The target is a ubiquitin-like domain-containing protein from Paramecium, possibly a single domain of it: MFSVLGTFFCLLCGSRKERKLLLLTIQDQNHNTYYIKAKPNMKIEEIKSKCGIESERSSLFLEKTLLEDDAKLKEYEITSDTHLTLLLHEEIEQ

The starting binder is an antibody Fv: VH: EVQLVESGGGLVQPGGSLRLSCAASGFNVRYSYNHWVRQAPGKGLEWVAGIFIYIEAIYYADSVKGRFTISADTSKNTAYLQMNSLRAEDTAVYYCARNNIRRGRAFDYWGQGTLVTVSS VL: DIQMTQSPSSLSASVGDRVTITCRASQDIKRYLAWYQQKPGKAPKLLISWASSKESGVPSRFSGSGSGTDFTLTISSLQPEDFATYYCQQDYEDHQTFGQGTKVEIK

Numbering runs sequentially along each chain rather than by an antibody scheme. Binder residues are marked heavy or light, and unmarked residues are the target's. All structures and binding outcomes here are predictions, and none has been tested by experiment.

The site combines a largely uncharged strand surface (F61, T85, L86, L87) with neighboring loops bearing Q29, K64, E68 and H89. At the start, heavy Y31, F52, Y54, I55, A57 and I101 cover the strands and their edges. Heavy R102 hydrogen-bonds to H89, while the acidic E68 forms salt bridges with heavy R103 and R105 and a hydrogen bond with light Y32. This Fv serves as the initial working design.

## Mutant 1

The replacement is I to V at heavy position 101, in CDR-H3. Predicted binding is unchanged. Isoleucine rests against F61 and L87; the shorter valine gives up that packing but makes a backbone hydrogen bond to S59, which may compensate. The working design stays as it is.

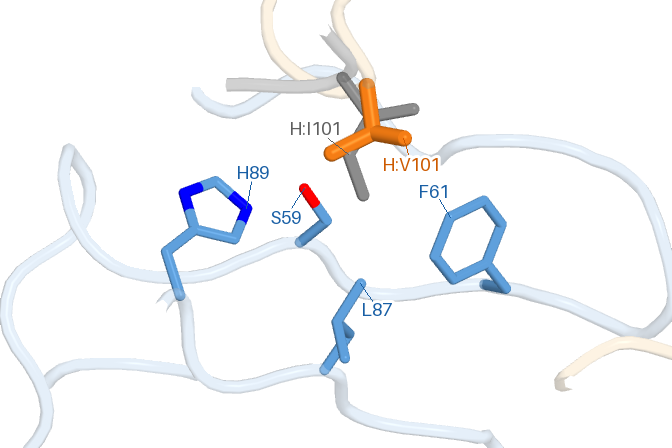
Heavy I to V at position 101 near the target's S59, F61, L87 and H89, with the old side chain gray, the new one orange and target residues blue. Dashes in these pictures mark polar contacts in a single prediction; only those that persist from model to model count as bonds in the text.

## Mutant 2

I to V at heavy position 101 is paired with K to R at light position 30, in CDR-L1. Computed binding holds level. This time the valine leaves F61 and L87 for H89. Light K30 has no stable contact, and arginine only grazes E68 and D70, apparently adding little. Neither replacement is kept.

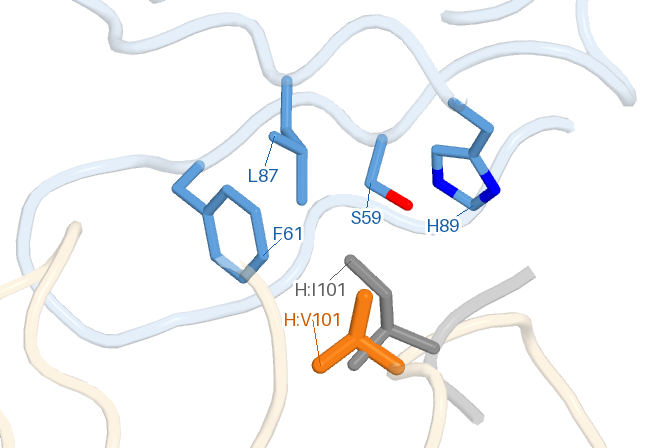
Heavy I to V at position 101, beside the target's S59, F61, L87 and H89.

## Mutant 3

The heavy chain takes G to L at position 26, Y to K at 33 and D to F at 108. The modelled interface deteriorates sharply, and no reliable pose emerges. Heavy G26 and Y33, in CDR-H1, only brush I92 and K64 respectively, and heavy D108 has no lasting contact. Disturbed loop structure is a possible cause, since so little direct contact is at stake. The mutant is dropped.

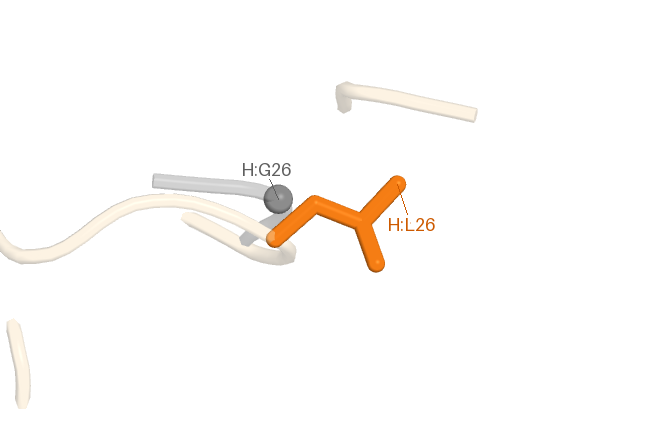
Heavy G to L at position 26, laid onto the working design's pose, with no target residue close enough to draw.

## Mutant 4

N becomes A at heavy position 99, at the base of CDR-H3. Predicted binding is improved. Neither residue holds a contact with the target, so contacts do not explain the gain; a small nonpolar side chain may help the loop settle. This becomes the working design.

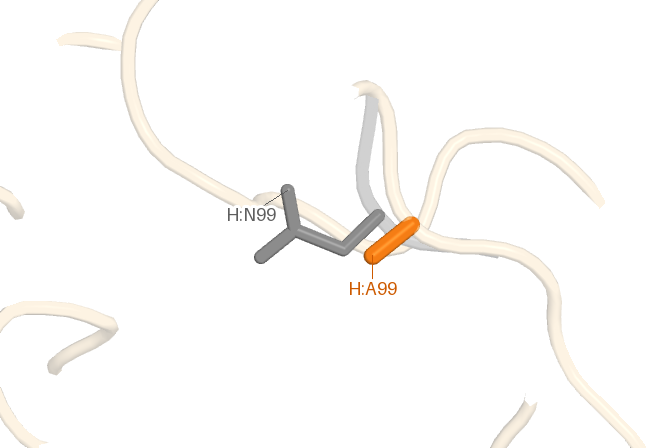
Heavy N to A at position 99, with no target residue close enough to draw.

## Mutant 5

I to V at heavy position 55, in CDR-H2, comes with K to R at light position 30. The mutant is expected to be a weaker binder. Heavy I55 spans F61 and K64, whereas valine reaches only F61. Light K30, which pairs with E68 in the working design, gives way to an arginine that pairs with D70. Either the lost packing or the shifted salt bridge could be responsible, and both replacements are discarded.

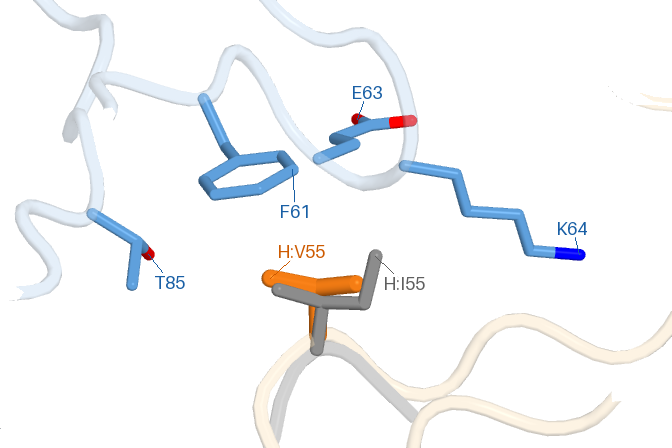
Heavy I to V at position 55, near the target's F61, E63, K64 and T85.

## Mutant 6

Heavy position 57, also in CDR-H2, goes from A to I. Computed binding goes down. Isoleucine lies against K64 as alanine does, but heavy I55 loses its own contact with that lysine. The branched side chain seems to crowd out its neighbor, so alanine stays.

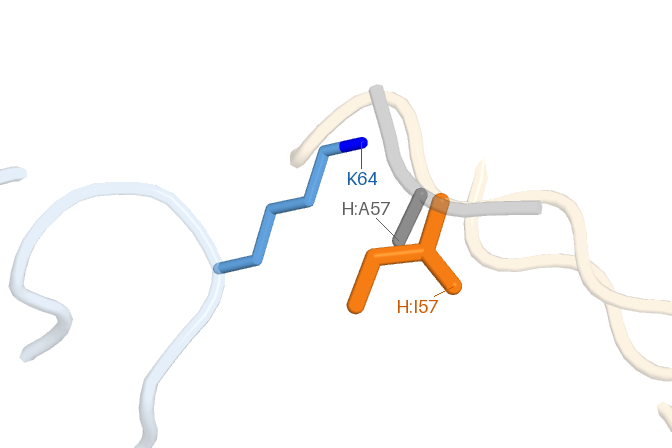
Heavy A to I at position 57, next to the target's K64.

## Mutant 7

The replacements are N to Q at heavy position 100, K to R at light 30 and Y to R at light 32. The result is superior by the score. Light R30 preserves the salt bridge to E68, and light R32 forms another in place of tyrosine's hydrogen bond and packing. Heavy position 100 remains without a stable contact. Meanwhile, heavy R102 gains a salt bridge to D69, packing against E56 and a hydrogen bond to the S55 backbone.

Better pairing with these acidic loops plausibly helps, though no single replacement can be credited. All three enter the working design.

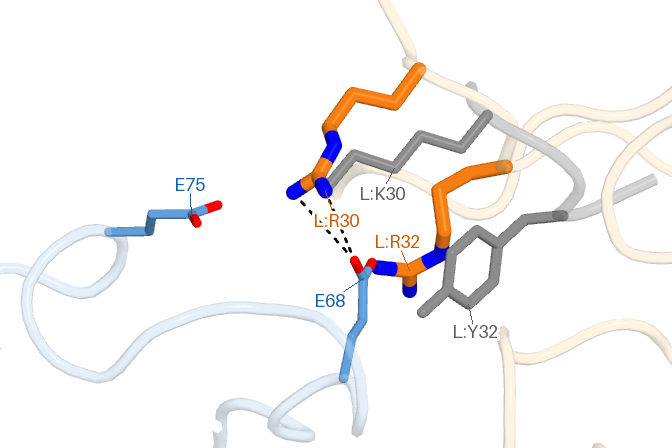
Light K to R at position 30 and Y to R at 32, with the target's E68 and E75.

## Mutant 8

The heavy chain receives I to R at position 55, Y to L at 59 and R to K at 102. Predicted binding is greatly reduced, with no dependable pose. Arginine puts a positive charge where heavy I55 meets F61 and K64, and lysine may not reproduce the hold of heavy R102 on S55, E56 and D69. Heavy Y59 only skims K64. The mutant is set aside.

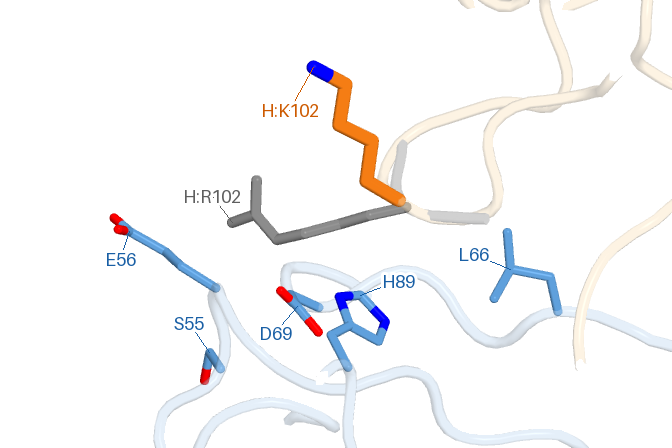
Heavy R to K at position 102, laid onto the working design's pose near the target's S55, E56, L66, D69 and H89.

## Mutant 9

Y to F at heavy position 54, in CDR-H2, accompanies R to Y at heavy 103. The mutant is far inferior by the score. Phenylalanine still fits against Q29, T85 and L87 but, lacking the hydroxyl, loses the hydrogen bonds to the Q29 and L86 backbone. Heavy position 103 trades a glancing contact with L66 for one with E56. Heavy R102 lets go of S55, E56 and D69, while light R30 gains a salt bridge to E75. The missing hydroxyl and an unsettled CDR-H3 may both matter. Neither replacement is retained.

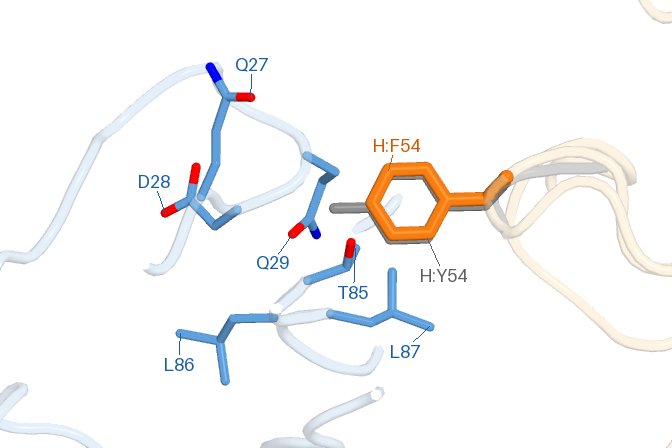
Heavy Y to F at position 54, among the target's Q27, D28, Q29, T85, L86 and L87.

## Mutant 10

The light chain takes R to L at position 30 and R to N at 32. The modelled interface improves. Both positions lose their salt bridges to E68: leucine makes no stable contact, and asparagine scarcely reaches it. However, heavy R103 gains a backbone hydrogen bond to E68, and heavy R105 settles against L66. Heavy R102 also comes near the like-charged K48, a possible cost.

Removing the light-chain arginines may let CDR-H3 sit more closely around E68. The pair is carried into the working design.

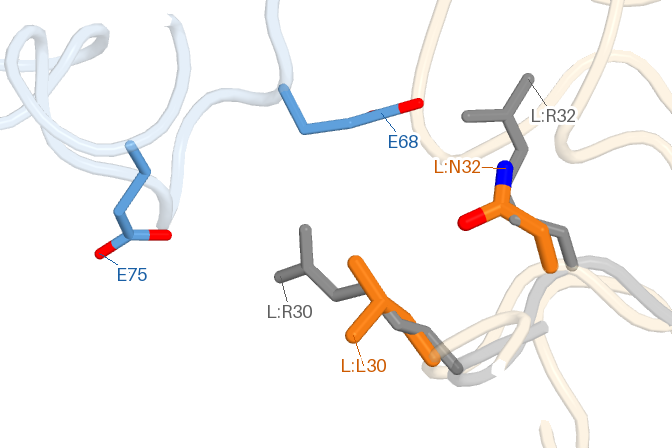
Light R to L at position 30 and R to N at 32, with the target's E68 and E75.

## Mutant 11

Y to K at heavy position 31, in CDR-H1, joins I to V at heavy 101. Computed binding goes down steeply, and the pose becomes uncertain. Heavy Y31 covers Q29 and L87, a surface that probably suits a ring better than a flexible, charged chain. Heavy I101 now touches H89 and makes a backbone hydrogen bond to S59. Valine was tolerated there earlier, which points toward the lysine, although the background has since changed. The working design stands.

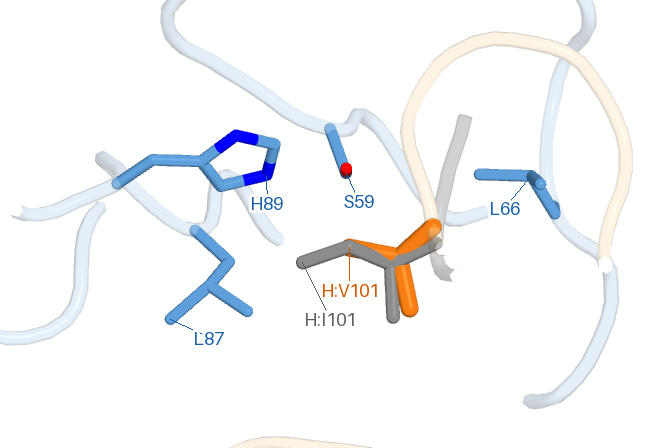
Heavy I to V at position 101, near the target's S59, L66, L87 and H89.

## Mutant 12

The heavy replacements are A to Q at position 57, I to W at 101 and G to N at 104. A much weaker binder is expected, and the model finds no convincing pose. Each adds bulk at a contact: heavy A57 against K64, heavy I101 by S59 and H89, and heavy G104 where its backbone hydrogen-bonds to E68. Crowding is a plausible cause, and none is adopted.

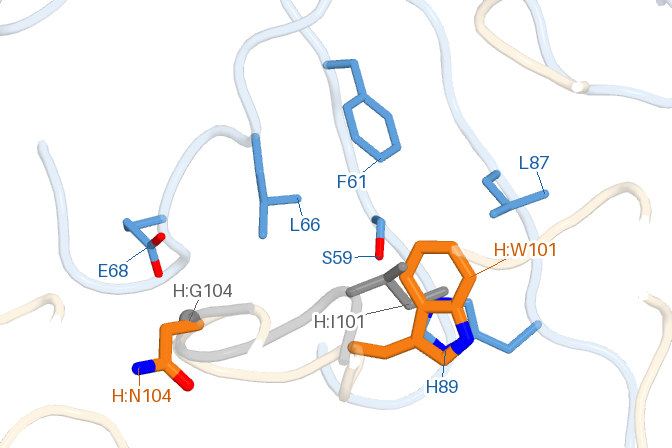
Heavy I to W at position 101 and G to N at 104, with the target's S59, F61, L66, E68, L87 and H89.

## Mutant 13

This mutant combines Y to Q at heavy position 59, R to K at heavy 103 and N to G at light 32. Predicted binding is strongly reduced. Heavy position 59 grazes K64 as before. Heavy K103 keeps the positive charge but loses the backbone hydrogen bond to E68, and light position 32 loses its faint contact there. Light W50 gains a hydrogen bond to D70, seemingly too little to offset the looser grip on E68. The mutant is not kept.

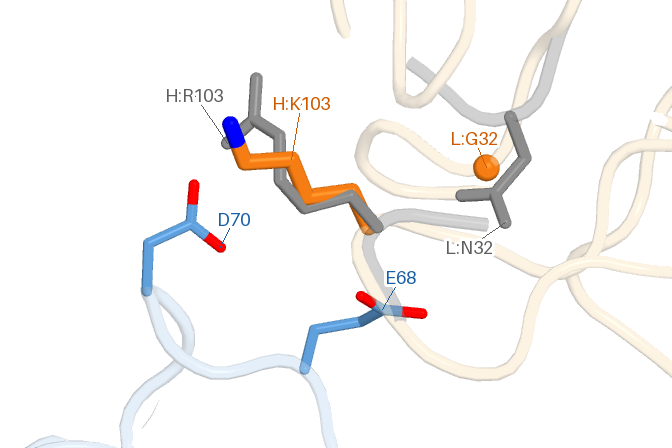
Heavy R to K at position 103 and light N to G at 32, near the target's E68 and D70.

## Mutant 14

On the heavy chain, Y goes to W at position 54, Y to Q at 59 and G to I at 104. The modelled interface deteriorates badly, leaving no trustworthy pose. Tryptophan is larger than heavy Y54 and lacks its hydroxyl for the Q29 and L86 backbone. Isoleucine may distort the loop where heavy G104 meets E68, while heavy Y59 has only its light touch on K64 to lose. The working design is retained.

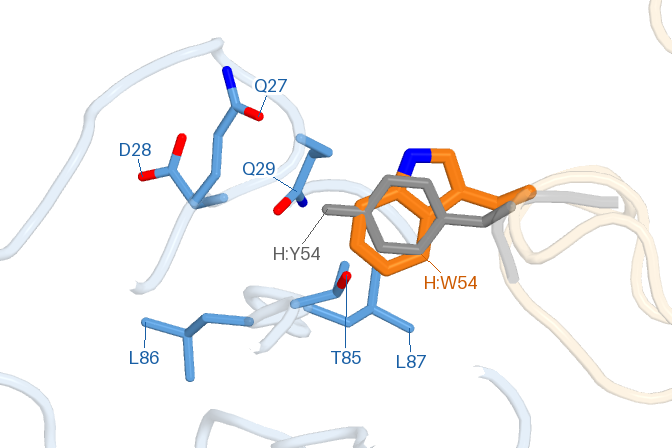
Heavy Y to W at position 54, among the target's Q27, D28, Q29, T85, L86 and L87.

## Mutant 15

CDR-H2 receives F to Y at heavy position 52 and Y to N at heavy 54. The result is markedly inferior by the score, with no settled pose. The first replacement adds a polar group to the ring that meets F61. The second removes the ring lying across Q29 and T85 to L87, and asparagine is probably too short to make the same hydrogen bonds. Both are dropped.

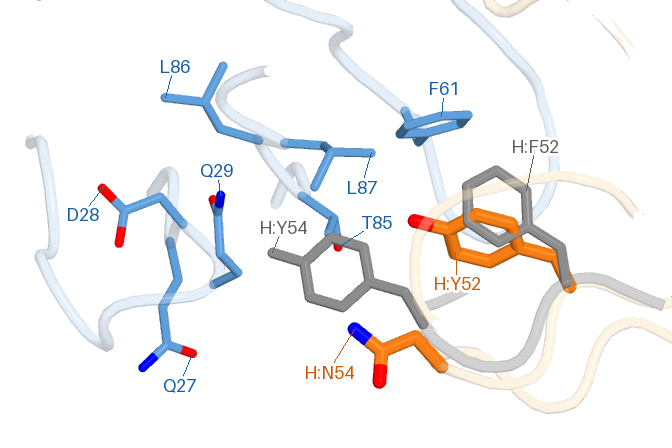
Heavy F to Y at position 52 and Y to N at 54, laid onto the working design's pose near the target's Q29, F61, T85, L86 and L87.

## Mutant 16

The heavy chain carries Y to V at position 54, R to Q at 102 and R to Y at 105. Computed binding goes far down, and the placement is unreliable. Valine offers neither the ring nor the hydroxyl of heavy Y54. Glutamine would relieve repulsion with K48 but cannot form a salt bridge with D69, and tyrosine reshapes the side chain resting on L66. Their effects cannot be separated, and none carries forward.

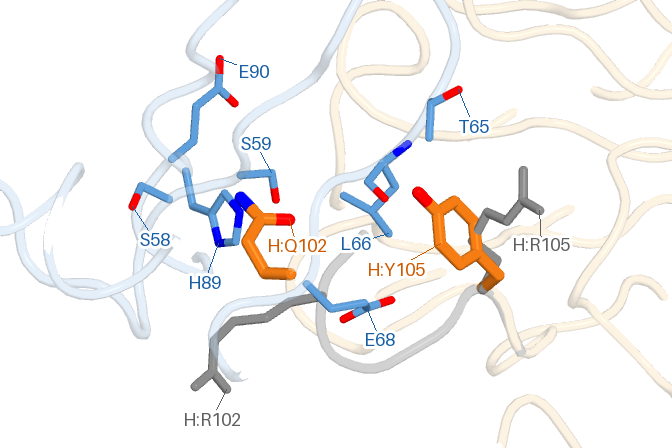
Heavy R to Q at position 102 and R to Y at 105, laid onto the working design's pose near the target's S59, L66, E68 and H89.

## Mutant 17

I to F at heavy position 55 is combined with R to K at heavy 102. This is expected to be a far weaker binder, with no credible pose. Phenylalanine may be too bulky for the space between F61 and K64. Lysine remains positive near K48 but lacks the broad guanidinium group that probably helps heavy R102 engage S55 and D69. As in mutant 8, both positions change together, so the cause stays open. The working design is unaltered.

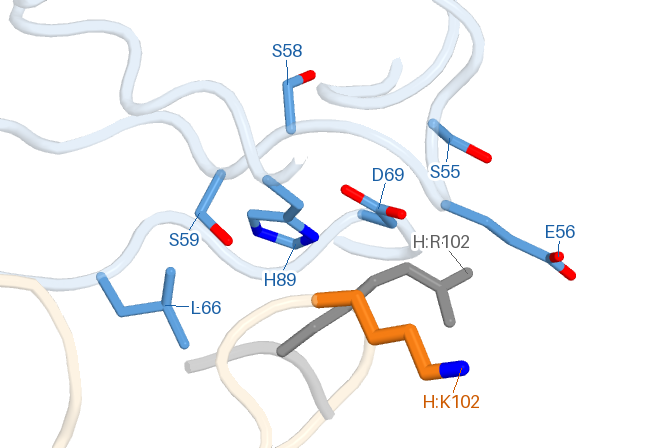
Heavy R to K at position 102, near the target's S55, E56, S58, S59, L66, D69 and H89.

## What the predictions favor

The best design overall is mutant 10. Relative to the start, it carries N to A at heavy position 99, N to Q at heavy 100, K to L at light 30 and Y to N at light 32. Its predicted binding is greatly improved, and its interface is modelled with confidence.

The final sequence is: VH: EVQLVESGGGLVQPGGSLRLSCAASGFNVRYSYNHWVRQAPGKGLEWVAGIFIYIEAIYYADSVKGRFTISADTSKNTAYLQMNSLRAEDTAVYYCARAQIRRGRAFDYWGQGTLVTVSS VL: DIQMTQSPSSLSASVGDRVTITCRASQDILRNLAWYQQKPGKAPKLLISWASSKESGVPSRFSGSGSGTDFTLTISSLQPEDFATYYCQQDYEDHQTFGQGTKVEIK

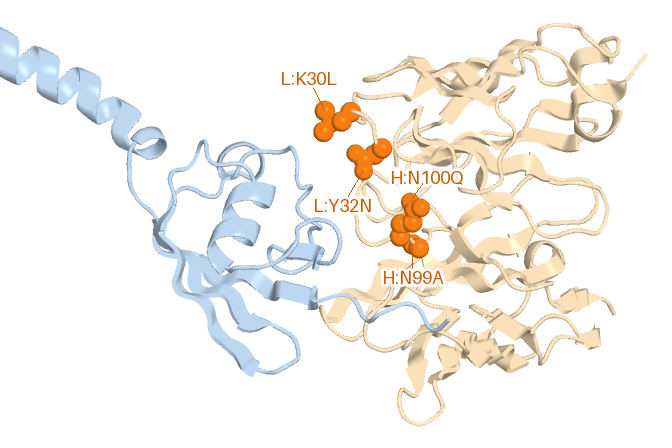
The final complex, with the target pale blue, the binder pale orange and side chains that differ from the start as orange spheres.

On the strand surface, the predictions favor aromatic and compact nonpolar side chains: heavy Y31 over Q29 and L87, heavy F52 on F61, heavy I55 between F61 and K64, and a small heavy A57 beside it. Heavy Y54 supplies both packing and hydrogen bonds to the target backbone. Every mutant that replaces it fares much worse, though always with other replacements present.

Along the acidic loops, they favor heavy R102 reaching S55, E56 and D69, the backbone of heavy R103 and G104 holding E68, heavy R105 on L66 and light W50 against E68. Heavy I101 sits by H89, and valine is tolerated there in the starting background. Alanine at heavy 99 helps without a direct contact, and uncharged residues at light 30 and 32 together outperform arginines despite the lost salt bridges.

The modelled results argue against bulk at heavy 57. Less certainly, since these replacements come in combinations, they also argue against enlarging heavy 101 or 104, resizing heavy 55, putting charge on the nonpolar patch, and treating lysine as a substitute for arginine at heavy 102 or 103.